User: The target is a TetR family transcriptional regulator from Actinomycetes: MTATPPRRHDPDRRDRLVDVTVDVIAEHGLAGLTARRIATAADVPLGSVTYHFAGLDDLVRAAFTRHAERMAEVFRAHFAGVTDRASMLDAATDFVLQGHGASNREWAIAYELYLAAMRDPALRQITEAWMRSSRDTLQRVLEPELARALDGVMEGLTMHATLTTAPPTREETRTVLARVLDVQP

The starting binder is a nanobody, numbered sequentially along its chain: QVQLQESGGGLVQPGGSLTLSCAASGYTFSGDVMGWFRQAPGKENEGVAAIVVDDGEATYADSVKGRFTISRDNAKDTVYLRMNSLKPEDTAIYYCASYDEEDPVLNMTIYWGQGTQVTVSS

Modelled complex:
């Protein structure tokens, strides 16, 4: 019995290619994102990816947008139950520690976007929307300047932990965040 | 540098046939996929057909499947598009393009020809 070919309608194919592009970036980085790898991961003939090579940058923008939206939703959900600075400290500490040991995949994709966005104004819109979303989430509980400070420190601590072989302990992380929030560890 | 030169366009009646040629030249052969695109007045480029250099695998847009055939002559570094059963909707400037399938997408160079006009009208 031979396999039935998948549907070839442009919207369905493009949507699947976006998901596949996120996966390829996660596994191989942006430098390893090639038409061949997209085709292999999507299980389509290489030539069918060619229909998009006038729009392959649009495919990358869509992939980064989808990833950033997923990360924003995870962030919002993680902080949804926070009601005061004490519960904020707990949630922020847990969020940073999640970046230490859970997975480099999601942050690796985000860092690929950051570097690309430094050179491409269209991608910068994605990073600006994400930063706005994270700050809005924290501002449910915190005044704007403190939310900006906490957001920046959480991202910096996460980035450092992703880049080190000896990440800080929970206690060390909590102490830094407590100083930002002006609360006791 | 890779240069692509199209030929074979022209005026044809509906139901007619044309064959387009794209000759590649240059000191660097960097394209592993070669293909044809077309642009009708007021419309965006759309892919028509593509061929993978190494294995000859051809792919077609749904709008031309069964009517158009892409082929490659490796000895001449030339790609052909045989267009049968032409319709007024096929009227466009047809462009040859090539790229290396192993290039990173954001650093990929796409080489384009100058285009050749195909007009299908009675």
């Amino acid at each position: 019995m031979t396999a039935t070919p998948p549907r070839r309608h442009d919207p369905d194919r493009r949507d699947r290619l976006v998901d596949v592009t996120v996966d390829v970036i996660a596994e191989h980085g942006l430098a390893g994102l090639t038409a061949r790898r997209i085709a292999t991961a999507a299980d389509v003939p290489l030539g069918s990816v060619t229909y998009h090579f006038a729009g392959l940058d649009d495919l990358v923008r869509a992939a980064f947008t989808r990833h950033a939206e997923r990360m924003a939703e995870v962030f919002r959900a993680h902080f949804a139950g926070v009601t005061d600075r004490a519960s904020m400290l707990d949630a922020a500490t847990d969020f940073v520690l999640q970046g230490h040991g859970a997975s480099n995949r999601e942050w690796a994709i985000a860092y690929e976007l950051y570097l690309a966005a430094m050179r491409d104004p269209a991608l910068r819109q994605i990073t600006e929307a994400w930063m706005r979303s994270s700050r809005d989430t924290l501002q449910r509980v915190l005044e704007p300047e403190l939310a900006r400070a906490l957001d920046g420190v959480m991202e910096g601590l996460t980035m450092h932990a992703t880049l080190t072989t000896a990440p800080p302990t929970r206690e060390e992380t909590r102490t830094v965040l407590a100083r930002v929030l002006d609360v006791q560890p | 540098q890779v240069q692509l030169q199209e030929s074979g366009g022209g005026l044809v009646q509906p139901g007619g046939s044309l064959t387009l040629s794209c000759a590649a030249s240059g000191y660097t052969f960097s394209g592993d996929v070669m293909g044809w695109f077309r642009q009708a007045p007021g419309k965006e480029n759309e892919g028509v057909a593509a061929i993978v250099v190494d294995d000859g695998e051809a792919t077609y847009a749904d709008s031309v499947k069964g009517r158009f055939t892409i082929s490659r002559d490796n000895a001449k570094d030339t790609v052909y598009l045989r267009m049968n059963s032409l319709k007024p909707e096929d009227t466009a400037i047809y462009y040859c393009a090539s790229y290396d399938e192993e290039d990173p997408v954001l650093n990929m160079t796409i080489y384009w020809g100058q285009g050749t006009q195909v007009t299908v009208s009675s």

Where do they meet?

Expert: The nanobody covers a largely helical patch. Its CDR3 lies across target L30 to R36 and reaches F53, L56 and V60, while CDR1, CDR2 and framework residues meet target L46 to F53. All structures here are computed, and each substitution's effect is inferred from how a structure prediction rates the interface, with nothing measured.

User: What do T59I and E102D do?

Expert: The predicted effect is negative. In the parent sequence, binder T59 rests against target G47, S48 and Y51, and binder E102 forms a salt bridge with target R36. Isoleucine removes a hydroxyl and aspartate shortens the acid, but the candidate cannot be placed reliably, so the cause is unclear.

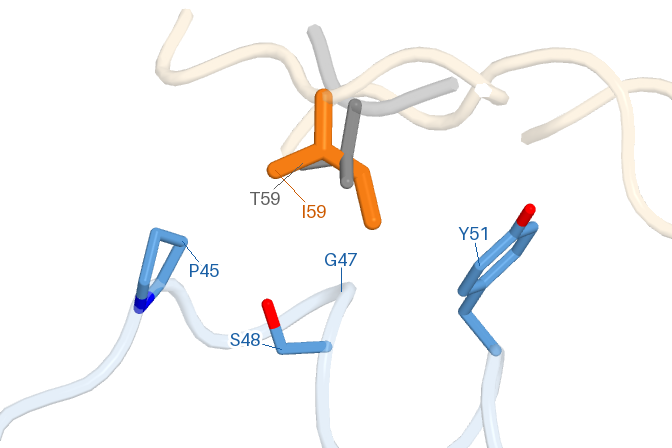
T59I beside target G47, S48 and Y51, with the old side chain gray, the new one orange and target residues blue. In every panel, a dashed line is a polar contact in that particular model; the description keeps to bonds found in a majority of the models.

User: How about Y99F, P104G and V105I?

Expert: This candidate is predicted to bind far worse. Phenylalanine cannot make binder Y99's hydrogen bond to target T50, glycine removes the proline ring from target A31, and isoleucine adds bulk near target L33, T34 and L56. Glycine may also loosen CDR3, though no dependable structure emerges to show it.

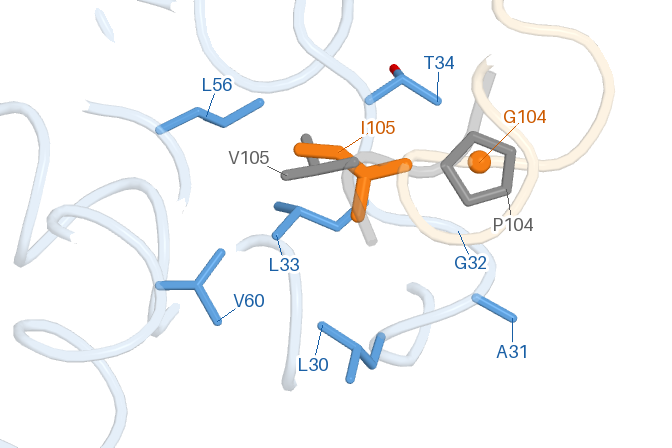
V105I and P104G near target A31, L33, T34 and L56.

User: And Y99D with V105N?

Expert: The predicted effect is strongly negative, and the binding position is uncertain. Binder Y99 lies against target A35, T50 and F53, and binder V105 against L33, T34 and L56. Small polar replacements plausibly shed too much water to sit comfortably on this mostly nonpolar surface.

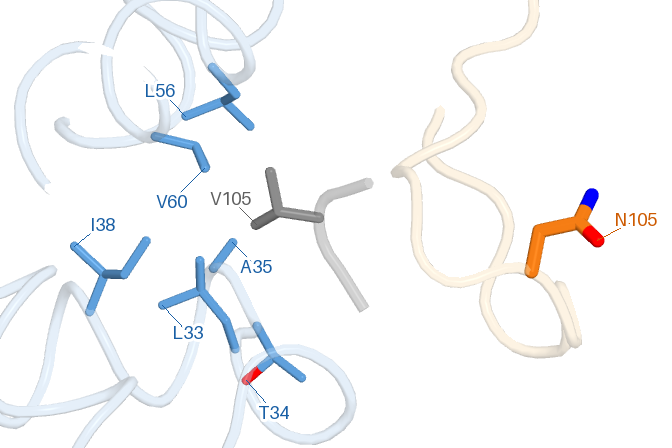
V105N laid onto the parent's pose, near target L33, T34 and L56.

User: What about Y99S with P104G?

Expert: Binding is predicted to be much worse, with no settled arrangement. Serine keeps a hydroxyl but lacks the ring that meets target F53, and glycine again gives up the proline beside target A31. Lost packing or a floppier loop could be responsible.

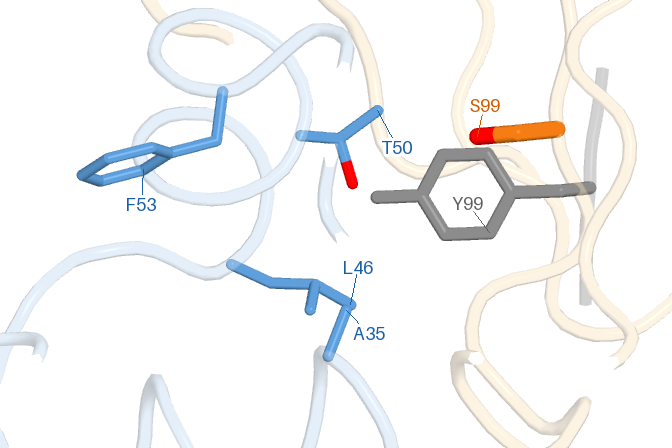
Y99S near target A35, T50 and F53.

User: What happens with L106R and I110T?

Expert: The pair has a large negative predicted effect. Binder L106 touches target L30, D57 and V60, and binder I110 touches target F53. Arginine might pair with D57, but it also brings charge near two hydrophobic residues, while threonine offers F53 less carbon. The modelled complex is too uncertain to distinguish these effects.

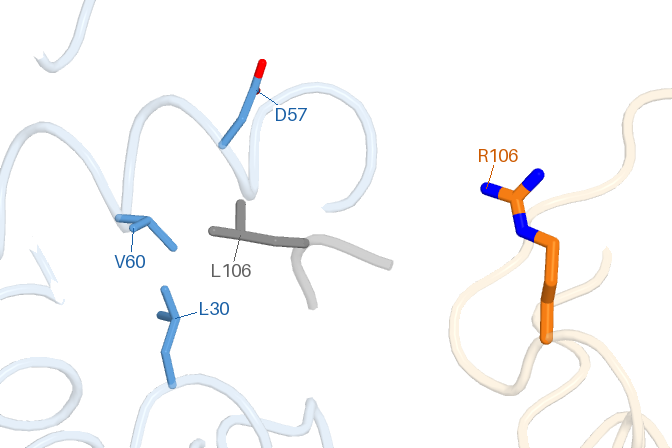
L106R laid onto the parent's pose, near target L30, D57 and V60.

User: How do E102D, V105I and L106I fare?

Expert: This candidate is predicted to bind better and becomes the parent sequence. Binder D102 keeps the salt bridge to target R36. Binder I105 retains the backbone hydrogen bond to target L33 and the contacts with L33, T34 and L56, and adds V60. Binder I106 now touches only target L30.

Elsewhere, binder T59 loses its packing against target Y51, and binder Y99 against target A35. Better filling at 105 may help, but no substitution is isolated. Both E102D and V105I appeared in earlier losing candidates, so a loss need not condemn every substitution involved.

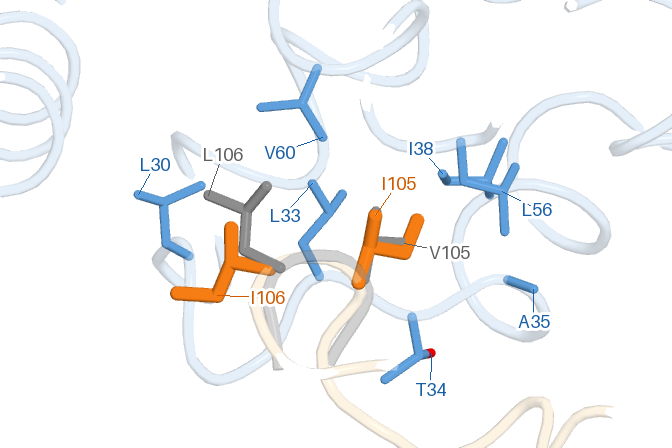
V105I and L106I among target L30, L33, T34, L56 and V60.

User: What follows from A50L and I105F?

Expert: The predicted effect is sharply negative. Binder A50 only grazes target G47 and Y51, whereas binder I105 nestles among target L33, T34, L56 and V60. Enlarging both could crowd the interface, although there is no trustworthy placement to confirm that.

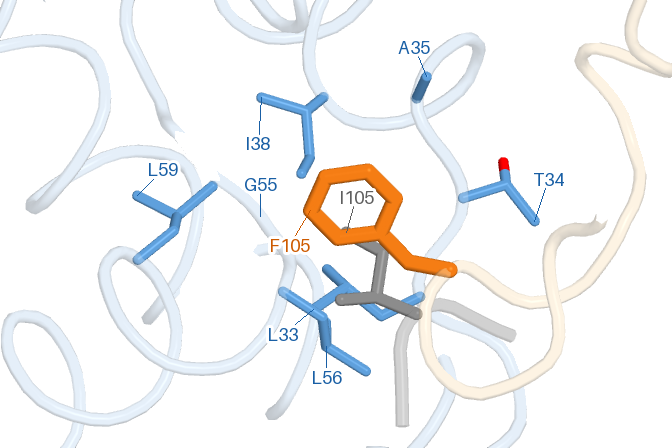
I105F near target L33, T34, I38 and L56.

User: And T59S with Y99R?

Expert: The candidate is predicted to bind worse, and the nanobody shifts. Binder S59, replacing a lightly engaged threonine, hydrogen bonds to the backbone of target G47 and S48 and touches Y51. Binder R99 leans on target F53, but the tyrosine's hydrogen bond to target T50 disappears.

Binder V33 trades target L46 for T50, and binder A50 gains target Y51. The new contacts may not repay the cost of shifting or of placing a charge on this surface.

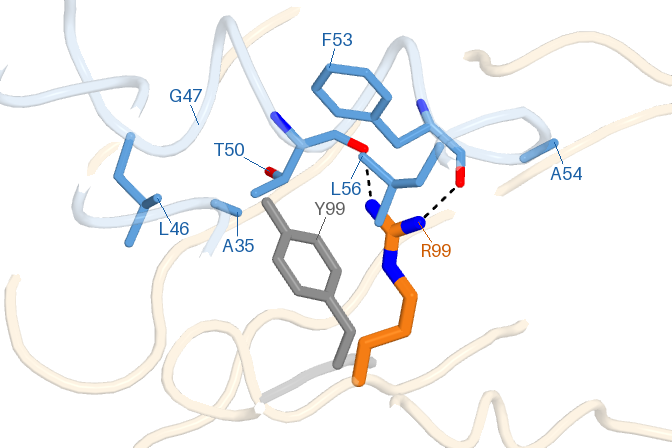
Y99R near target L46, T50 and F53.

User: What about Y99G, D102G and I105Y?

Expert: Predicted binding is far worse, and no clear docking emerges. The glycines remove the side chains that bond to target T50 and R36, while tyrosine puts a bulky ring and a hydroxyl near target L33, L56 and V60. Any of these could contribute.

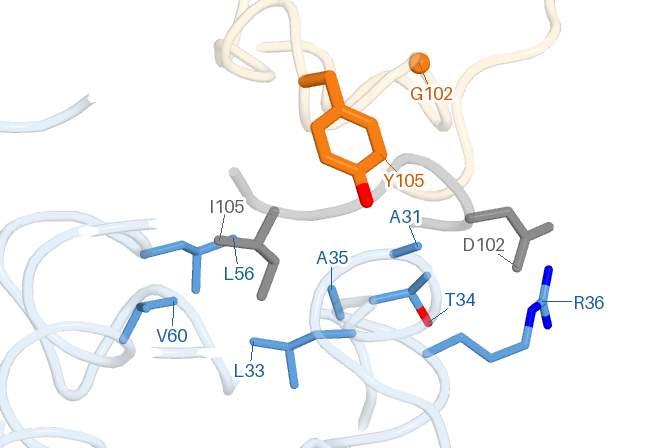
I105Y and D102G laid onto the parent's pose, near target L33, R36, L56 and V60.

User: How does E101W with I105W turn out?

Expert: Its predicted effect is heavily negative. Binder E101 hydrogen bonds through its backbone to target A35 and R36, touches L46 and forms a salt bridge with R36. Tryptophan removes that charge and is also much larger than binder I105. Crowding near both backbone anchors is plausible, but the candidate's position remains unresolved.

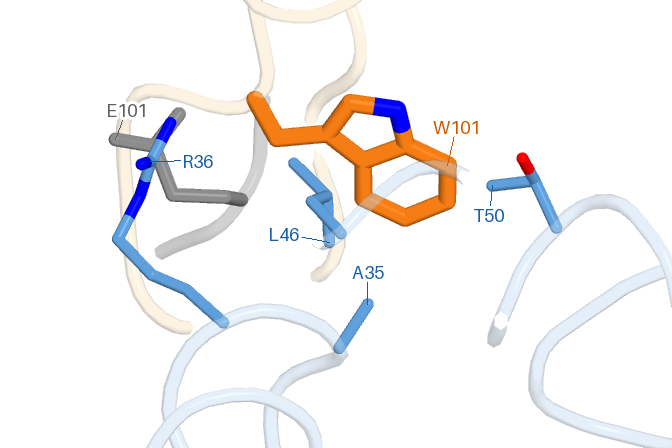
E101W beside target A35, R36 and L46.

User: And A50P with I105F?

Expert: This one is predicted to bind worse. Binder P50 gains contact with target T50. Binder F105 keeps the backbone bond to target L33 and reaches A35 and I38, but loses V60. The ring may fit less well despite its wider reach, or proline may strain the binder's strand.

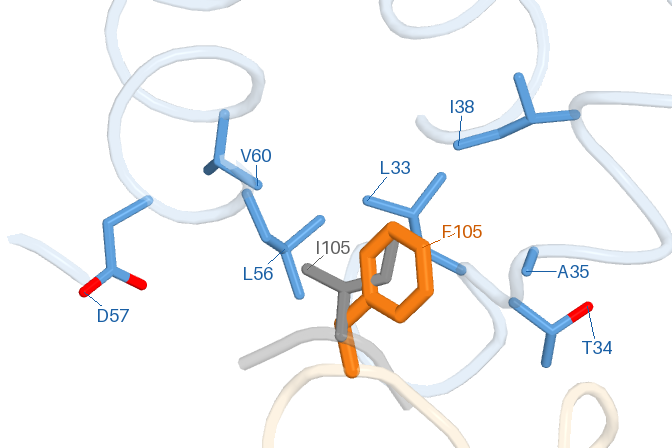
I105F among target L33, A35, I38, L56 and V60.

User: What do Y99V and D103E do?

Expert: The predicted effect is positive, and both carry into the parent sequence. Binder V99 gives up the hydrogen bond to target T50 and instead sits against T50 and F53. Position 103 only brushes target L33 and T34 with either acid.

Binder V33 gains target T50, binder A97 gains target F53, and the binder's own G47 makes a backbone hydrogen bond to target Y51. A compact hydrophobe at 99 may let the surfaces settle closer, though D103E could contribute too.

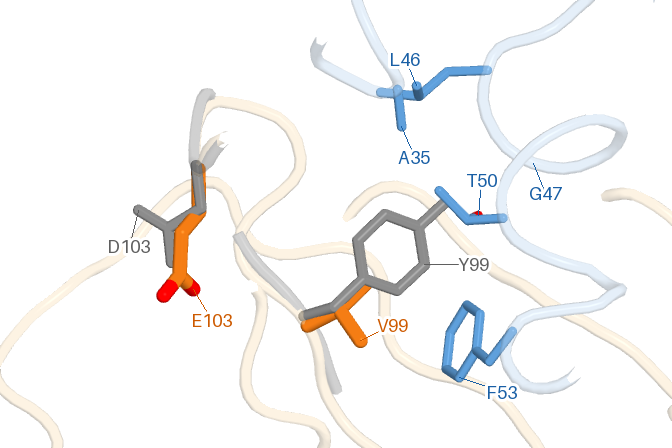
The Y99V and D103E candidate near target L46, T50 and F53.

User: How about V52L and S98T?

Expert: Together they are predicted to bind worse. Binder residue 52 meets target L46 before and after, and binder residue 98 remains at the fringe of target F53. The contacts do not explain this result.

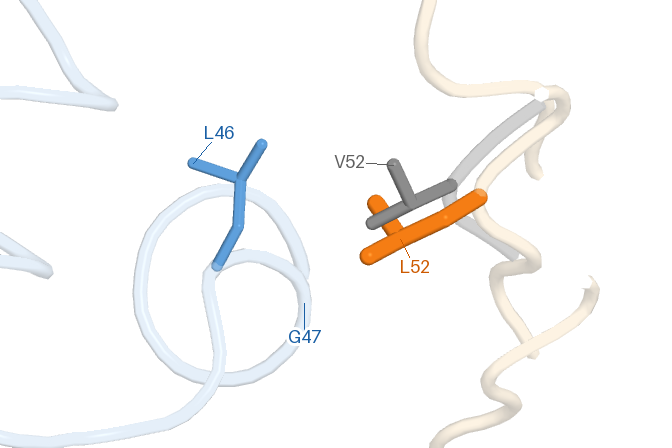
V52L beside target L46 and G47.

User: What comes of A50T, E57S and P104N?

Expert: The predicted effect is markedly negative. Binder T50 reaches target Y51, and binder N104 keeps target A31 while hydrogen bonding to the backbone of L30 and A31. Binder E101 also gains contact with target A35 and a hydrogen bond to target T50.

However, binder S57 loses the glutamate's contact with target P45, binder T59 leaves target G47, and binder G47 and A61 both lose backbone hydrogen bonds to target Y51. Those losses, perhaps with reduced loop rigidity, seem to outweigh the gains.

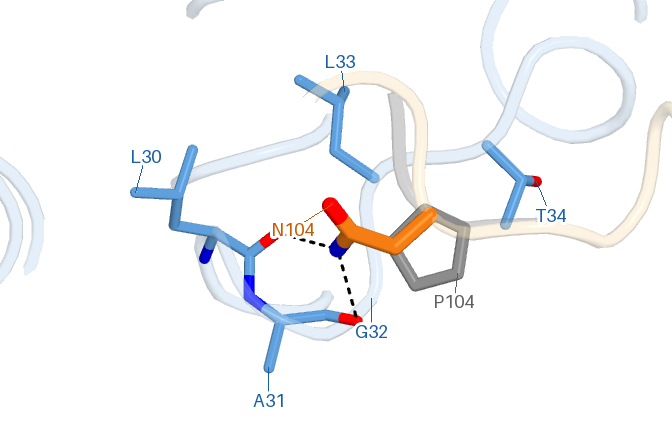
P104N beside target L30 and A31.

User: And D102R with P104Y?

Expert: The candidate is predicted to bind far worse and has no convincing placement. Binder D102's salt bridge to target R36 gives way to a likely repulsion between arginines, and a bulky tyrosine replaces the proline against target A31. Either could disrupt the loop.

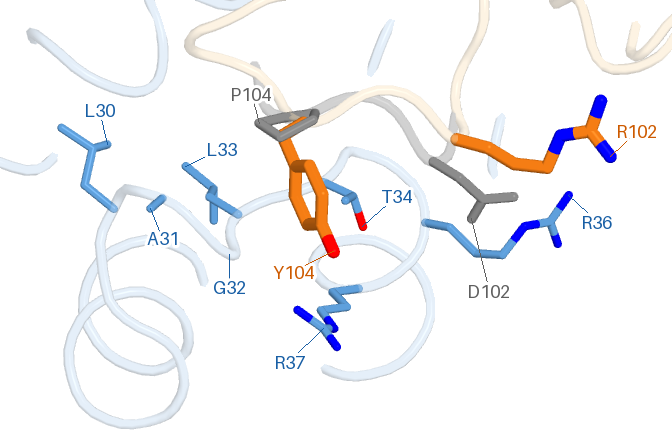
P104Y and D102R near target A31 and R36.

User: What about V52T, I105F and I106V?

Expert: A large negative effect is predicted. Binder T52 only skims target L46, where valine sat firmly. Binder F105 keeps its backbone bond and gains target A35 and I38 but loses L56. Binder V106 still touches target L30, while binder A97 loses target F53. Poorer hydrophobic fit is a reasonable inference, and all three candidates containing F105 fall below their parents.

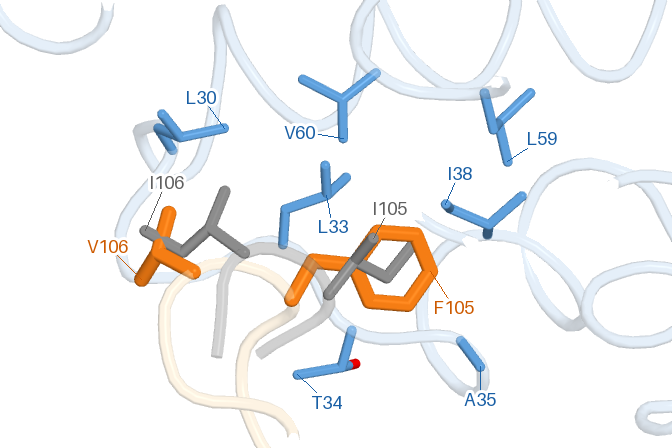
I105F and I106V among target L30, L33, A35, I38 and V60.

User: How do E101P and I110T fare?

Expert: This candidate is predicted to bind better, so both are kept. Binder P101 loses the salt bridge to target R36 but preserves the backbone hydrogen bonds with A35 and R36 and the contact with L46. Binder T110 still meets target F53, and binder A50 now rests on target G47. Proline may hold the loop in a suitable shape, though its contribution cannot be separated from the threonine's.

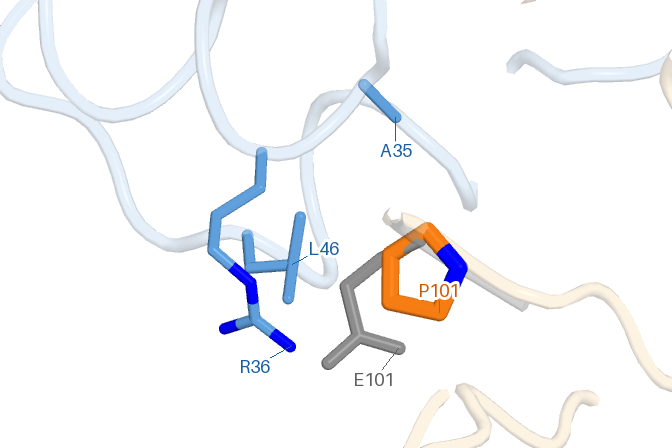
E101P beside target A35, R36 and L46.

User: Which design is best overall?

Expert: It is that last candidate, carrying Y99V, E101P, E102D, D103E, V105I, L106I and I110T: QVQLQESGGGLVQPGGSLTLSCAASGYTFSGDVMGWFRQAPGKENEGVAAIVVDDGEATYADSVKGRFTISRDNAKDTVYLRMNSLKPEDTAIYYCASVDPDEPIINMTTYWGQGTQVTVSS

It is predicted to bind far better than the starting nanobody, with moderate confidence in the modelled interface.

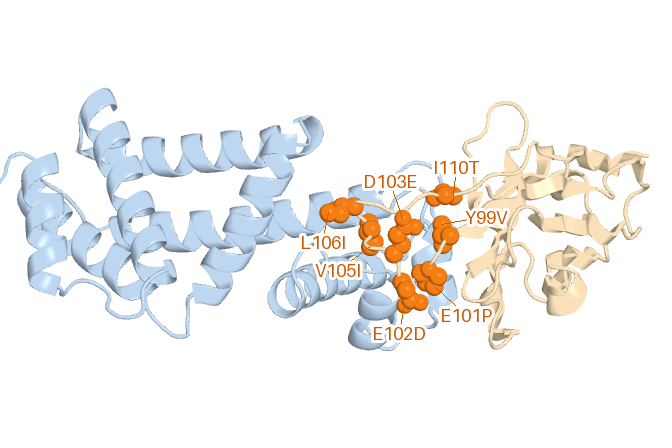
The final complex, with the target pale blue, the binder pale orange and side chains that differ from the start as orange spheres.

User: What does this target want from a binder?

Expert: The predictions favor a CDR3 anchored by backbone hydrogen bonds, from binder 101 to target A35 and R36 and from binder 105 to target L33. Between them, they favor an acid at 102 facing target R36 and proline at 104 against target A31. Proline also suits 101, where a second acid appears dispensable.

Compact hydrophobes supply much of the packing: binder V99 on target T50 and F53, I105 among target L33, L56 and V60, I106 on target L30, and V33 and V52 on target L46. Binder F37, A97 and T110 surround target F53, and M108 covers target L56.

The predictions disfavor candidates with aromatic or polar residues at 105, charged or very small residues at 99, larger residues at 50, or loss of P104 or the acid at 102. Since substitutions always come in combination, these are patterns across candidates and do not establish any single residue's effect.